# Tuning a minibinder against a DUF4878 domain-containing protein

The target is a DUF4878 domain-containing protein from Bdellovibrionota.

Target sequence: MKLNLLVIMFLSLSFGCTKKMGPEESLREFVRLSINGKMDKSTLLDSTTGNLKNELDALDEDQMSKYLKVEGASRDSFRVNLNNCQPTICFLTYTLKYEQSSNGAKSFDVELKKMAELRLVEEKWLLADITDIKTYYQAEQPIEP

Starting binder sequence: MEIELELLLEIKLPEATIRRYKVYAKLDDDPDPDKVYTMTVLVVVTKEGYASFAVENPKGFTQNDIVEVLDYLLEQQQ

In silico complex, binder last:
Amino acid sequence: MKLNLLVIMFLSLSFGCTKKMGPEESLREFVRLSINGKMDKSTLLDSTTGNLKNELDALDEDQMSKYLKVEGASRDSFRVNLNNCQPTICFLTYTLKYEQSSNGAKSFDVELKKMAELRLVEEKWLLADITDIKTYYQAEQPIEP
Amino acid sequence: MEIELELLLEIKLPEATIRRYKVYAKLDDDPDPDKVYTMTVLVVVTKEGYASFAVENPKGFTQNDIVEVLDYLLEQQQ
Repeated sequence: MKLNLLVIMFLSLSFGCTKKMGPEESLREFVRLSINGKMDKSTLLDSTTGNLKNELDALDEDQMSKYLKVEGASRDSFRVNLNNCQPTICFLTYTLKYEQSSNGAKSFDVELKKMAELRLVEEKWLLADITDIKTYYQAEQPIEP
Repeated sequence: MEIELELLLEIKLPEATIRRYKVYAKLDDDPDPDKVYTMTVLVVVTKEGYASFAVENPKGFTQNDIVEVLDYLLEQQQ
């Protein structure tokens, strides 16, 4: 009976740390909010640092909405392709694929490849910069003869 | 948006035509209405009419701006 009490006590001590978002999860959330979400400027600024924070801080609300929101897009997939992390800085190469319509008339299949720099600031991974690597588009309908 | 194109390269093959453009654009709602933004777009159109685009150095263009340019480029391929 003593072993059962010790096992129960040990198991009950194993509960309950709140998990902090890692660098990949932080990047995914930022990309989701920047494409689809209507997150206010202050929340976006709190998720960023460095050059990207300075760029976002310079935008008014109207410019920010137009700059970040992709009109007529549906999010198909997000994948981190390469992860090069040090204790306080990560460089993530990622692919974002989606379909985007142009004013409801034509649709493009979009593939973006980018590199994100994230920095650990006060136990949060904040996005410091995004660099374009490759942007590929394919029209879904052929050109009329 | 005001768009001007410079054709840099054209290769016509049996299965596809490849064109490279330098794009010069004045963007809507830019604080400086005379500022010209540039990017390079490679366009591949198959014999069946399917178009693919590779965009290079799109600094200053939003994704919505890029799609507007691609619509214009599609019209120019006809």

All structures here, and all verdicts on whether binding rises, falls or holds steady, are computed rather than measured.

## Mutant 1: Y50→F

Q: True or false: compared with the starting design, Y50→F changes predicted binding very little.

A: True. Binder position 50, in strand 4, rests against the target's P142 with either ring in place, which suggests the tyrosine hydroxyl adds little. The starting design remains the current lead.

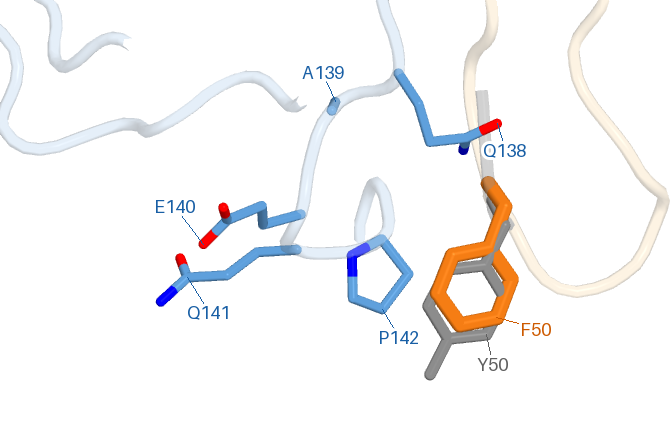
Y50→F near target residues Q138 to P142, with the old side chain in gray, the new one in orange and the target in blue. Throughout, dashed lines are the polar contacts of just the one model drawn; the text counts only contacts that most of the models share.

## Mutant 2: T62→S/D71→E

Q: Which is predicted to bind more tightly, the T62→S/D71→E mutant or the current lead?

A: The mutant. In a binder loop, T62 lies against target Y67, whereas S62 meets target K66. In the binder's helix, E71 keeps the hydrogen bond that D71 makes to target S102 and also reaches target F108, although binder V67 loses touch with S102.

Glutamate's extra methylene may let it cover the aromatic ring while retaining its polar partner, but neither substitution is tested alone. Both carry forward into the new lead.

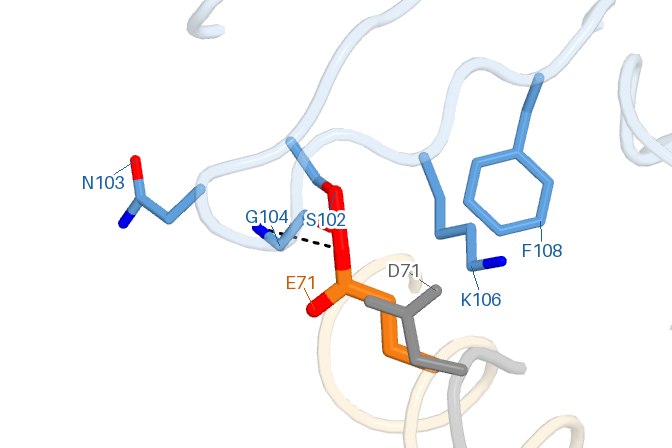
D71→E with target S102, N103, G104, K106 and F108.

## Mutant 3: V45→Y/F53→Y

Q: Does V45→Y/F53→Y bring about stronger predicted binding than the current lead's?

A: No, it weakens. Binder position 45, in strand 3, still touches target I143. Position 53, in strand 4, still sits against target F108 and Y137 and keeps its backbone pairing with Y137.

The unchanged partners leave the loss unexplained. Extra bulk at 45 or a hydroxyl in the nonpolar surroundings of 53 could be responsible. Neither substitution is kept.

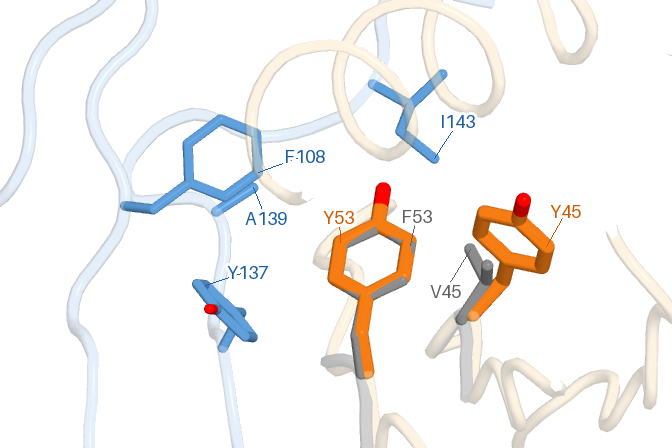
V45→Y/F53→Y with target F108, Y137, A139 and I143.

## Mutant 4: A51→G/N64→Y

Q: Would you expect A51→G/N64→Y to loosen the binder's hold?

A: Yes, the modelled hold loosens. In the binder's helix, N64 hydrogen-bonds to the backbone of target K69 and E71 and to target Q100. Y64 touches and hydrogen-bonds to target E71 but gives up that wider network. In strand 4, G51 preserves alanine's backbone pairing with target A139 and adds a hydrogen bond to Q138.

Elsewhere, binder L74 leaves target A139, and binder E56 meets target K134. Losing the asparagine network is a plausible cost, though glycine may also make the strand floppier. The lead stands.

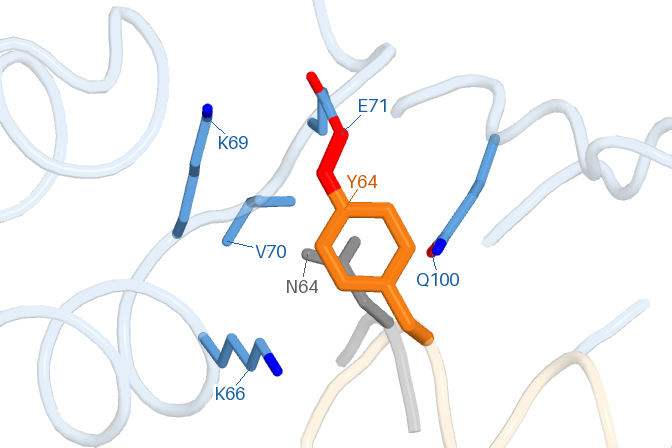
N64→Y with target K66, K69, V70, E71 and Q100.

## Mutant 5: D29→N

Q: Will the target be bound less tightly in the model after D29→N?

A: No, about equally tightly. The binder's loop residue D29 touches target Q63 and K66, forming a salt bridge with the lysine. Neutral N29 lies against target D62 instead. That salt bridge seems dispensable, perhaps because binder D65 also pairs with K66. The lead keeps D29.

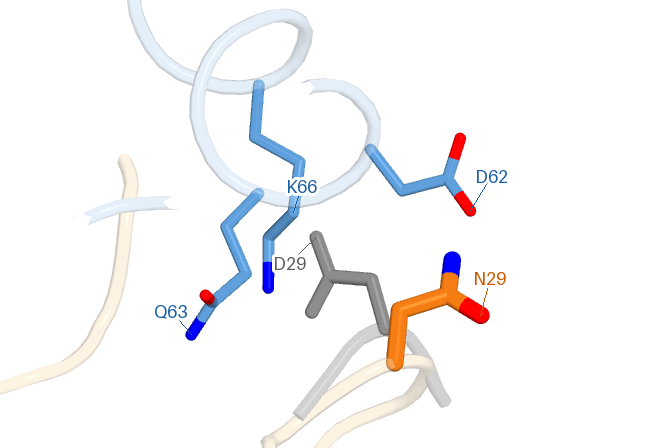
D29→N with target D62, Q63 and K66.

## Mutant 6: E56→R

Q: True or false: E56→R leaves predicted binding close to that of the current lead.

A: False; it deteriorates. Neither side chain at this position in the binder's strand 4 makes a lasting target contact, but the helix's contacts change. Binder N64 loses its hydrogen bonds to target Q100 and the backbone of target E71. Binder Q63 switches its hydrogen bond from target Y137 to Q100, and binder L74 gains contact with target K106.

The effect looks indirect, possibly a shift in how the binder sits. E56 stays.

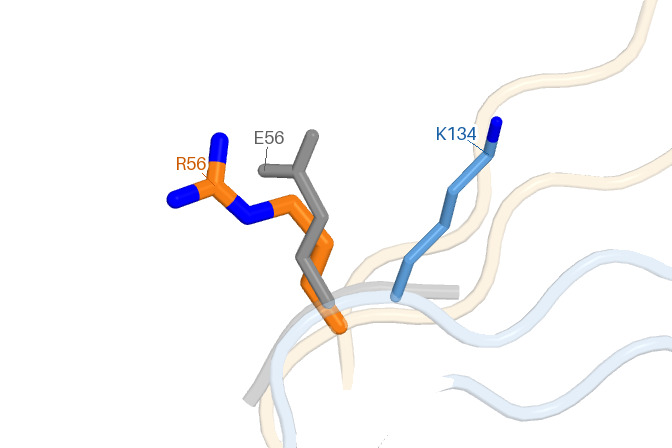
E56→R near target K134.

## Mutant 7: S62→E

Q: Compare the S62→E mutant with the current lead: which has the tighter predicted binding?

A: The lead does. Binder S62 nestles against target K66, while glutamate only grazes it despite the complementary charge. Nearby, binder N64 loses its hydrogen bonds to the backbone of target K69 and E71. Binder Q63 leaves target V70 and gains a hydrogen bond to Q100.

A longer side chain in this loop may unsettle the start of the helix, so serine is retained.

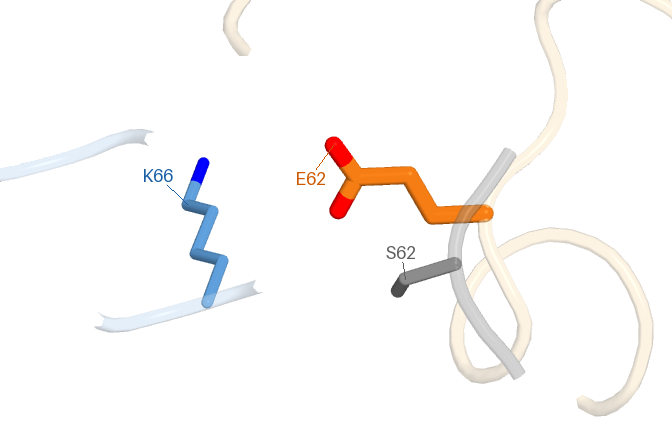
S62→E beside target K66.

## Mutant 8: E56→P

Q: Does E56→P strengthen binding in the prediction?

A: No, binding weakens. Like glutamate, proline at binder position 56 has no persistent target partner. Yet binder Q63 loses contact with target V70, and binder N64 lets go of the backbone of target K69 and E71.

Proline may distort the strand, but arginine also disturbs N64 from here. The shared lesson seems to be that E56 helps position the interface indirectly. The lead is unchanged.

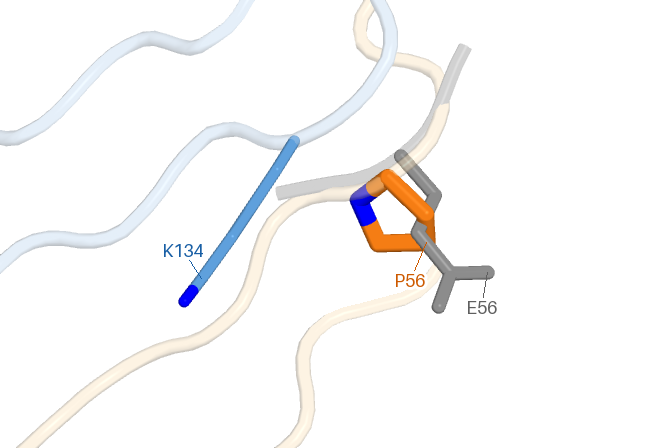
E56→P near target K134.

## Mutant 9: V55→I

Q: Would you expect V55→I to loosen this binder's grip on the target?

A: No, it is predicted to tighten it. In the binder's strand 4, V55 pairs with the backbone of target T135 and leans on target Y137. Isoleucine does the same and adds packing against T135.

The extra carbon probably fills spare room while keeping the branched shape that suits a strand. The gain comes even though binder Q63 loses its hydrogen bond to Y137. I55 joins the lead.

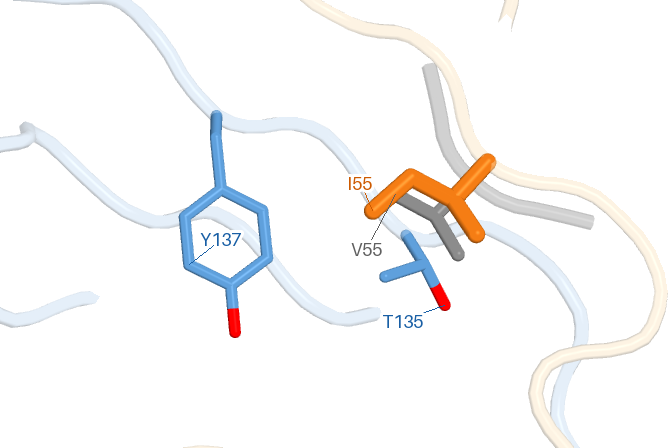
V55→I with target T135 and Y137.

## Mutant 10: S62→R

Q: Is the target expected to be bound less tightly after S62→R?

A: Yes, less tightly. Arginine in this binder loop still touches target K66, as serine does, but brings positive charges close together. The salt bridges from binder D65 to target K66 and from binder K59 to target E55 disappear, as does binder N64's hydrogen bond to the backbone of target E71.

Repulsion may contribute, but glutamate also fares worse here, so size is the likelier common problem. S62 stays.

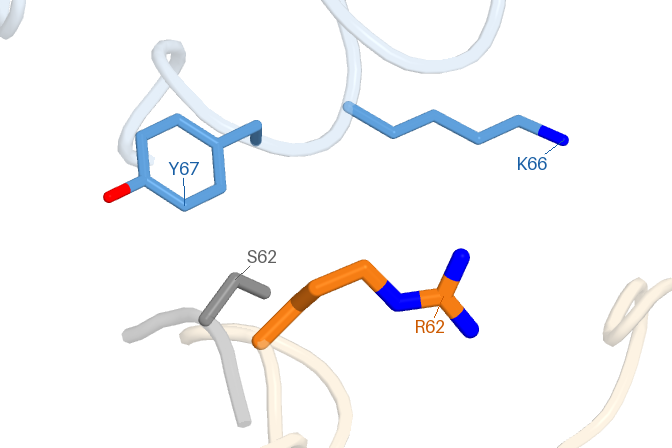
S62→R with target K66 and Y67.

## Mutant 11: D65→E

Q: True or false: compared with the current lead, D65→E makes little difference to computed binding.

A: True. Either acid at this position in the binder's helix forms a salt bridge with target K66. The longer E65 also lies along the lysine, while binder D29 loses both its contact and its salt bridge with it. The acids appear to trade a shared partner for no net gain, and the lead keeps D65.

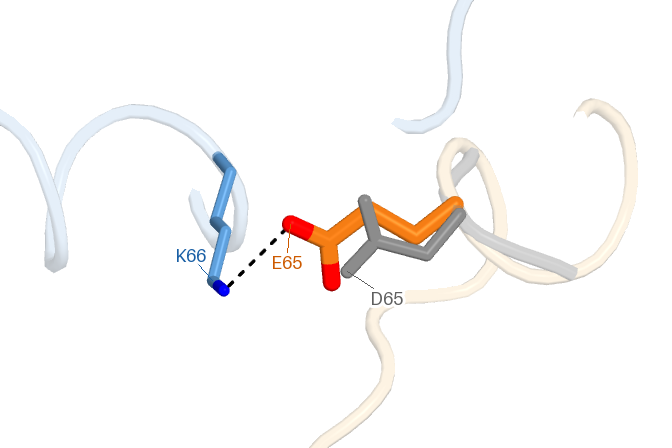
D65→E beside target K66.

## Mutant 12: A54→D

Q: Between the A54→D mutant and the current lead, which binds more tightly in the model?

A: The mutant. Binder position 54, in strand 4, only brushes target T135 and Y136, whether it holds alanine or aspartate. No new interaction appears, so the contacts do not explain the improvement. D54 is carried into the lead.

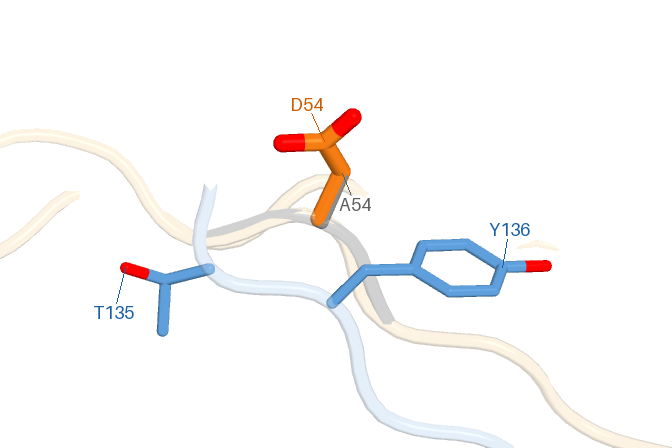
A54→D with target T135 and Y136.

## Mutant 13: Q78→N

Q: Does Q78→N lead to stronger predicted binding?

A: No, it roughly matches the current lead. Q78, the binder's last residue, rests on target I143, which the shorter asparagine hardly reaches. This terminal contact probably matters little, as binder V45, L74 and Q77 also surround I143. The substitution is not adopted.

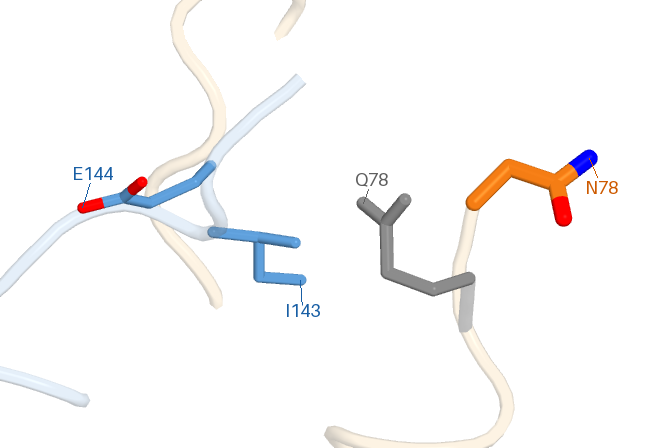
Q78→N with target I143 and E144.

## Mutant 14: G49→Y/E71→V

Q: Would you expect G49→Y/E71→V to slacken the binder's hold?

A: No, the predicted hold is about the same. In the binder's strand 4, Y49 keeps glycine's backbone pairing with target I143 and adds side-chain contact with it. In the helix, V71 gives up glutamate's hydrogen bond to target S102, stays against F108 and picks up K106. Binder S52 also meets target Q138, and binder V67 regains S102.

Added packing may offset the lost hydrogen bond, or both substitutions may be neutral. The lead retains G49 and E71.

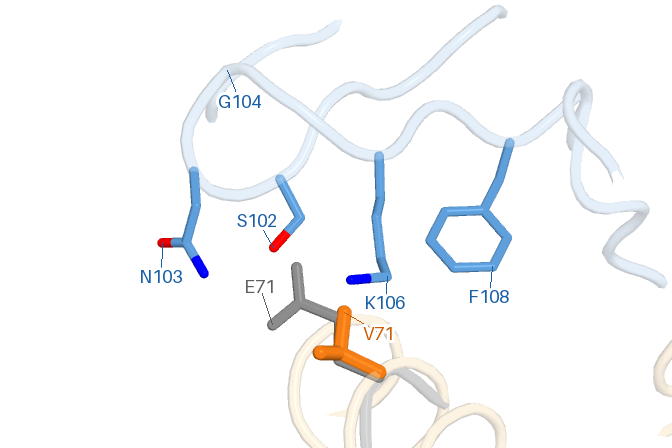
E71→V with target S102, N103, G104, K106 and F108.

## Mutant 15: F61→V

Q: Will the target be held less tightly in the model after F61→V?

A: Yes, less tightly. This binder loop position makes only glancing contact with target Y67 before and after, and the one loss is between binder D29 and target D62. The contacts offer little explanation, though the large ring may support the binder's own fold. F61 stays.

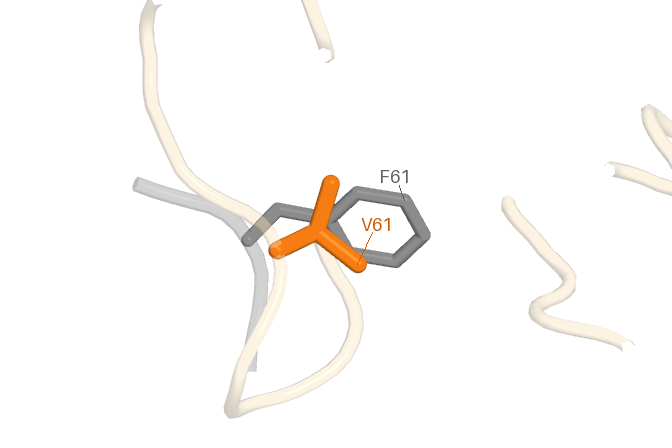
F61→V, with no target residue close enough to be drawn.

## Mutant 16: N64→E

Q: True or false: N64→E has hardly any effect on predicted binding relative to the current lead.

A: False; binding deteriorates. Binder N64's hydrogen bonds to target Q100 and the backbone of target K69 and E71 vanish, and glutamate merely skims target K66 and E71. Binder V67 also loses target F108, and binder D29 loses target D62.

Asparagine's compact amide can both donate and accept hydrogen bonds. Neither glutamate nor tyrosine reproduces its network, suggesting that this site needs both that size and that chemistry. N64 is retained.

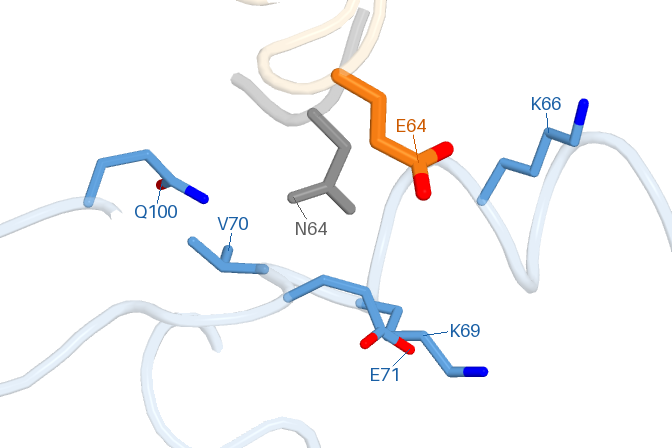
N64→E with target K66, K69, V70, E71 and Q100.

## The final design

The best design overall is mutant 12, which carries A54→D/V55→I/T62→S/D71→E. It is predicted to bind far better than the starting design, and its interface is modelled with confidence.

Final binder sequence: MEIELELLLEIKLPEATIRRYKVYAKLDDDPDPDKVYTMTVLVVVTKEGYASFDIENPKGFSQNDIVEVLEYLLEQQQ

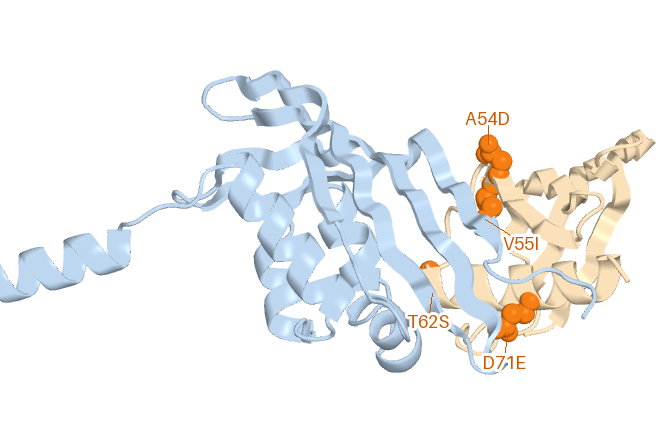
The final complex, with the target in pale blue, the binder in pale orange and side chains that differ from the start as orange spheres.

## What this target wants from a binder

The predictions favor a binder strand that pairs with the target's backbone, with binder positions 49, 51, 53 and 55 meeting target I143, A139, Y137 and T135. Nonpolar side chains cover target F108 and Y137, led by binder F53 and L70 and supported by I66, V67 and L74. Isoleucine is preferred over valine at binder position 55, and aspartate over alanine at 54, the latter for unclear reasons.

On the polar side, the models favor asparagine at binder position 64, engaging target Q100 and the backbone of K69 and E71. They also favor a small residue at binder position 62, where serine improves the prediction together with glutamate at 71. Either acid at binder position 65 can pair with target K66, and positions 29, 50 and 78 tolerate conservative changes.

In the binder, the predictions argue against long charged residues at 62, replacing N64, and the combination V45→Y/F53→Y. They also favor keeping E56 and F61, which hardly meet the target yet seem to support the interface.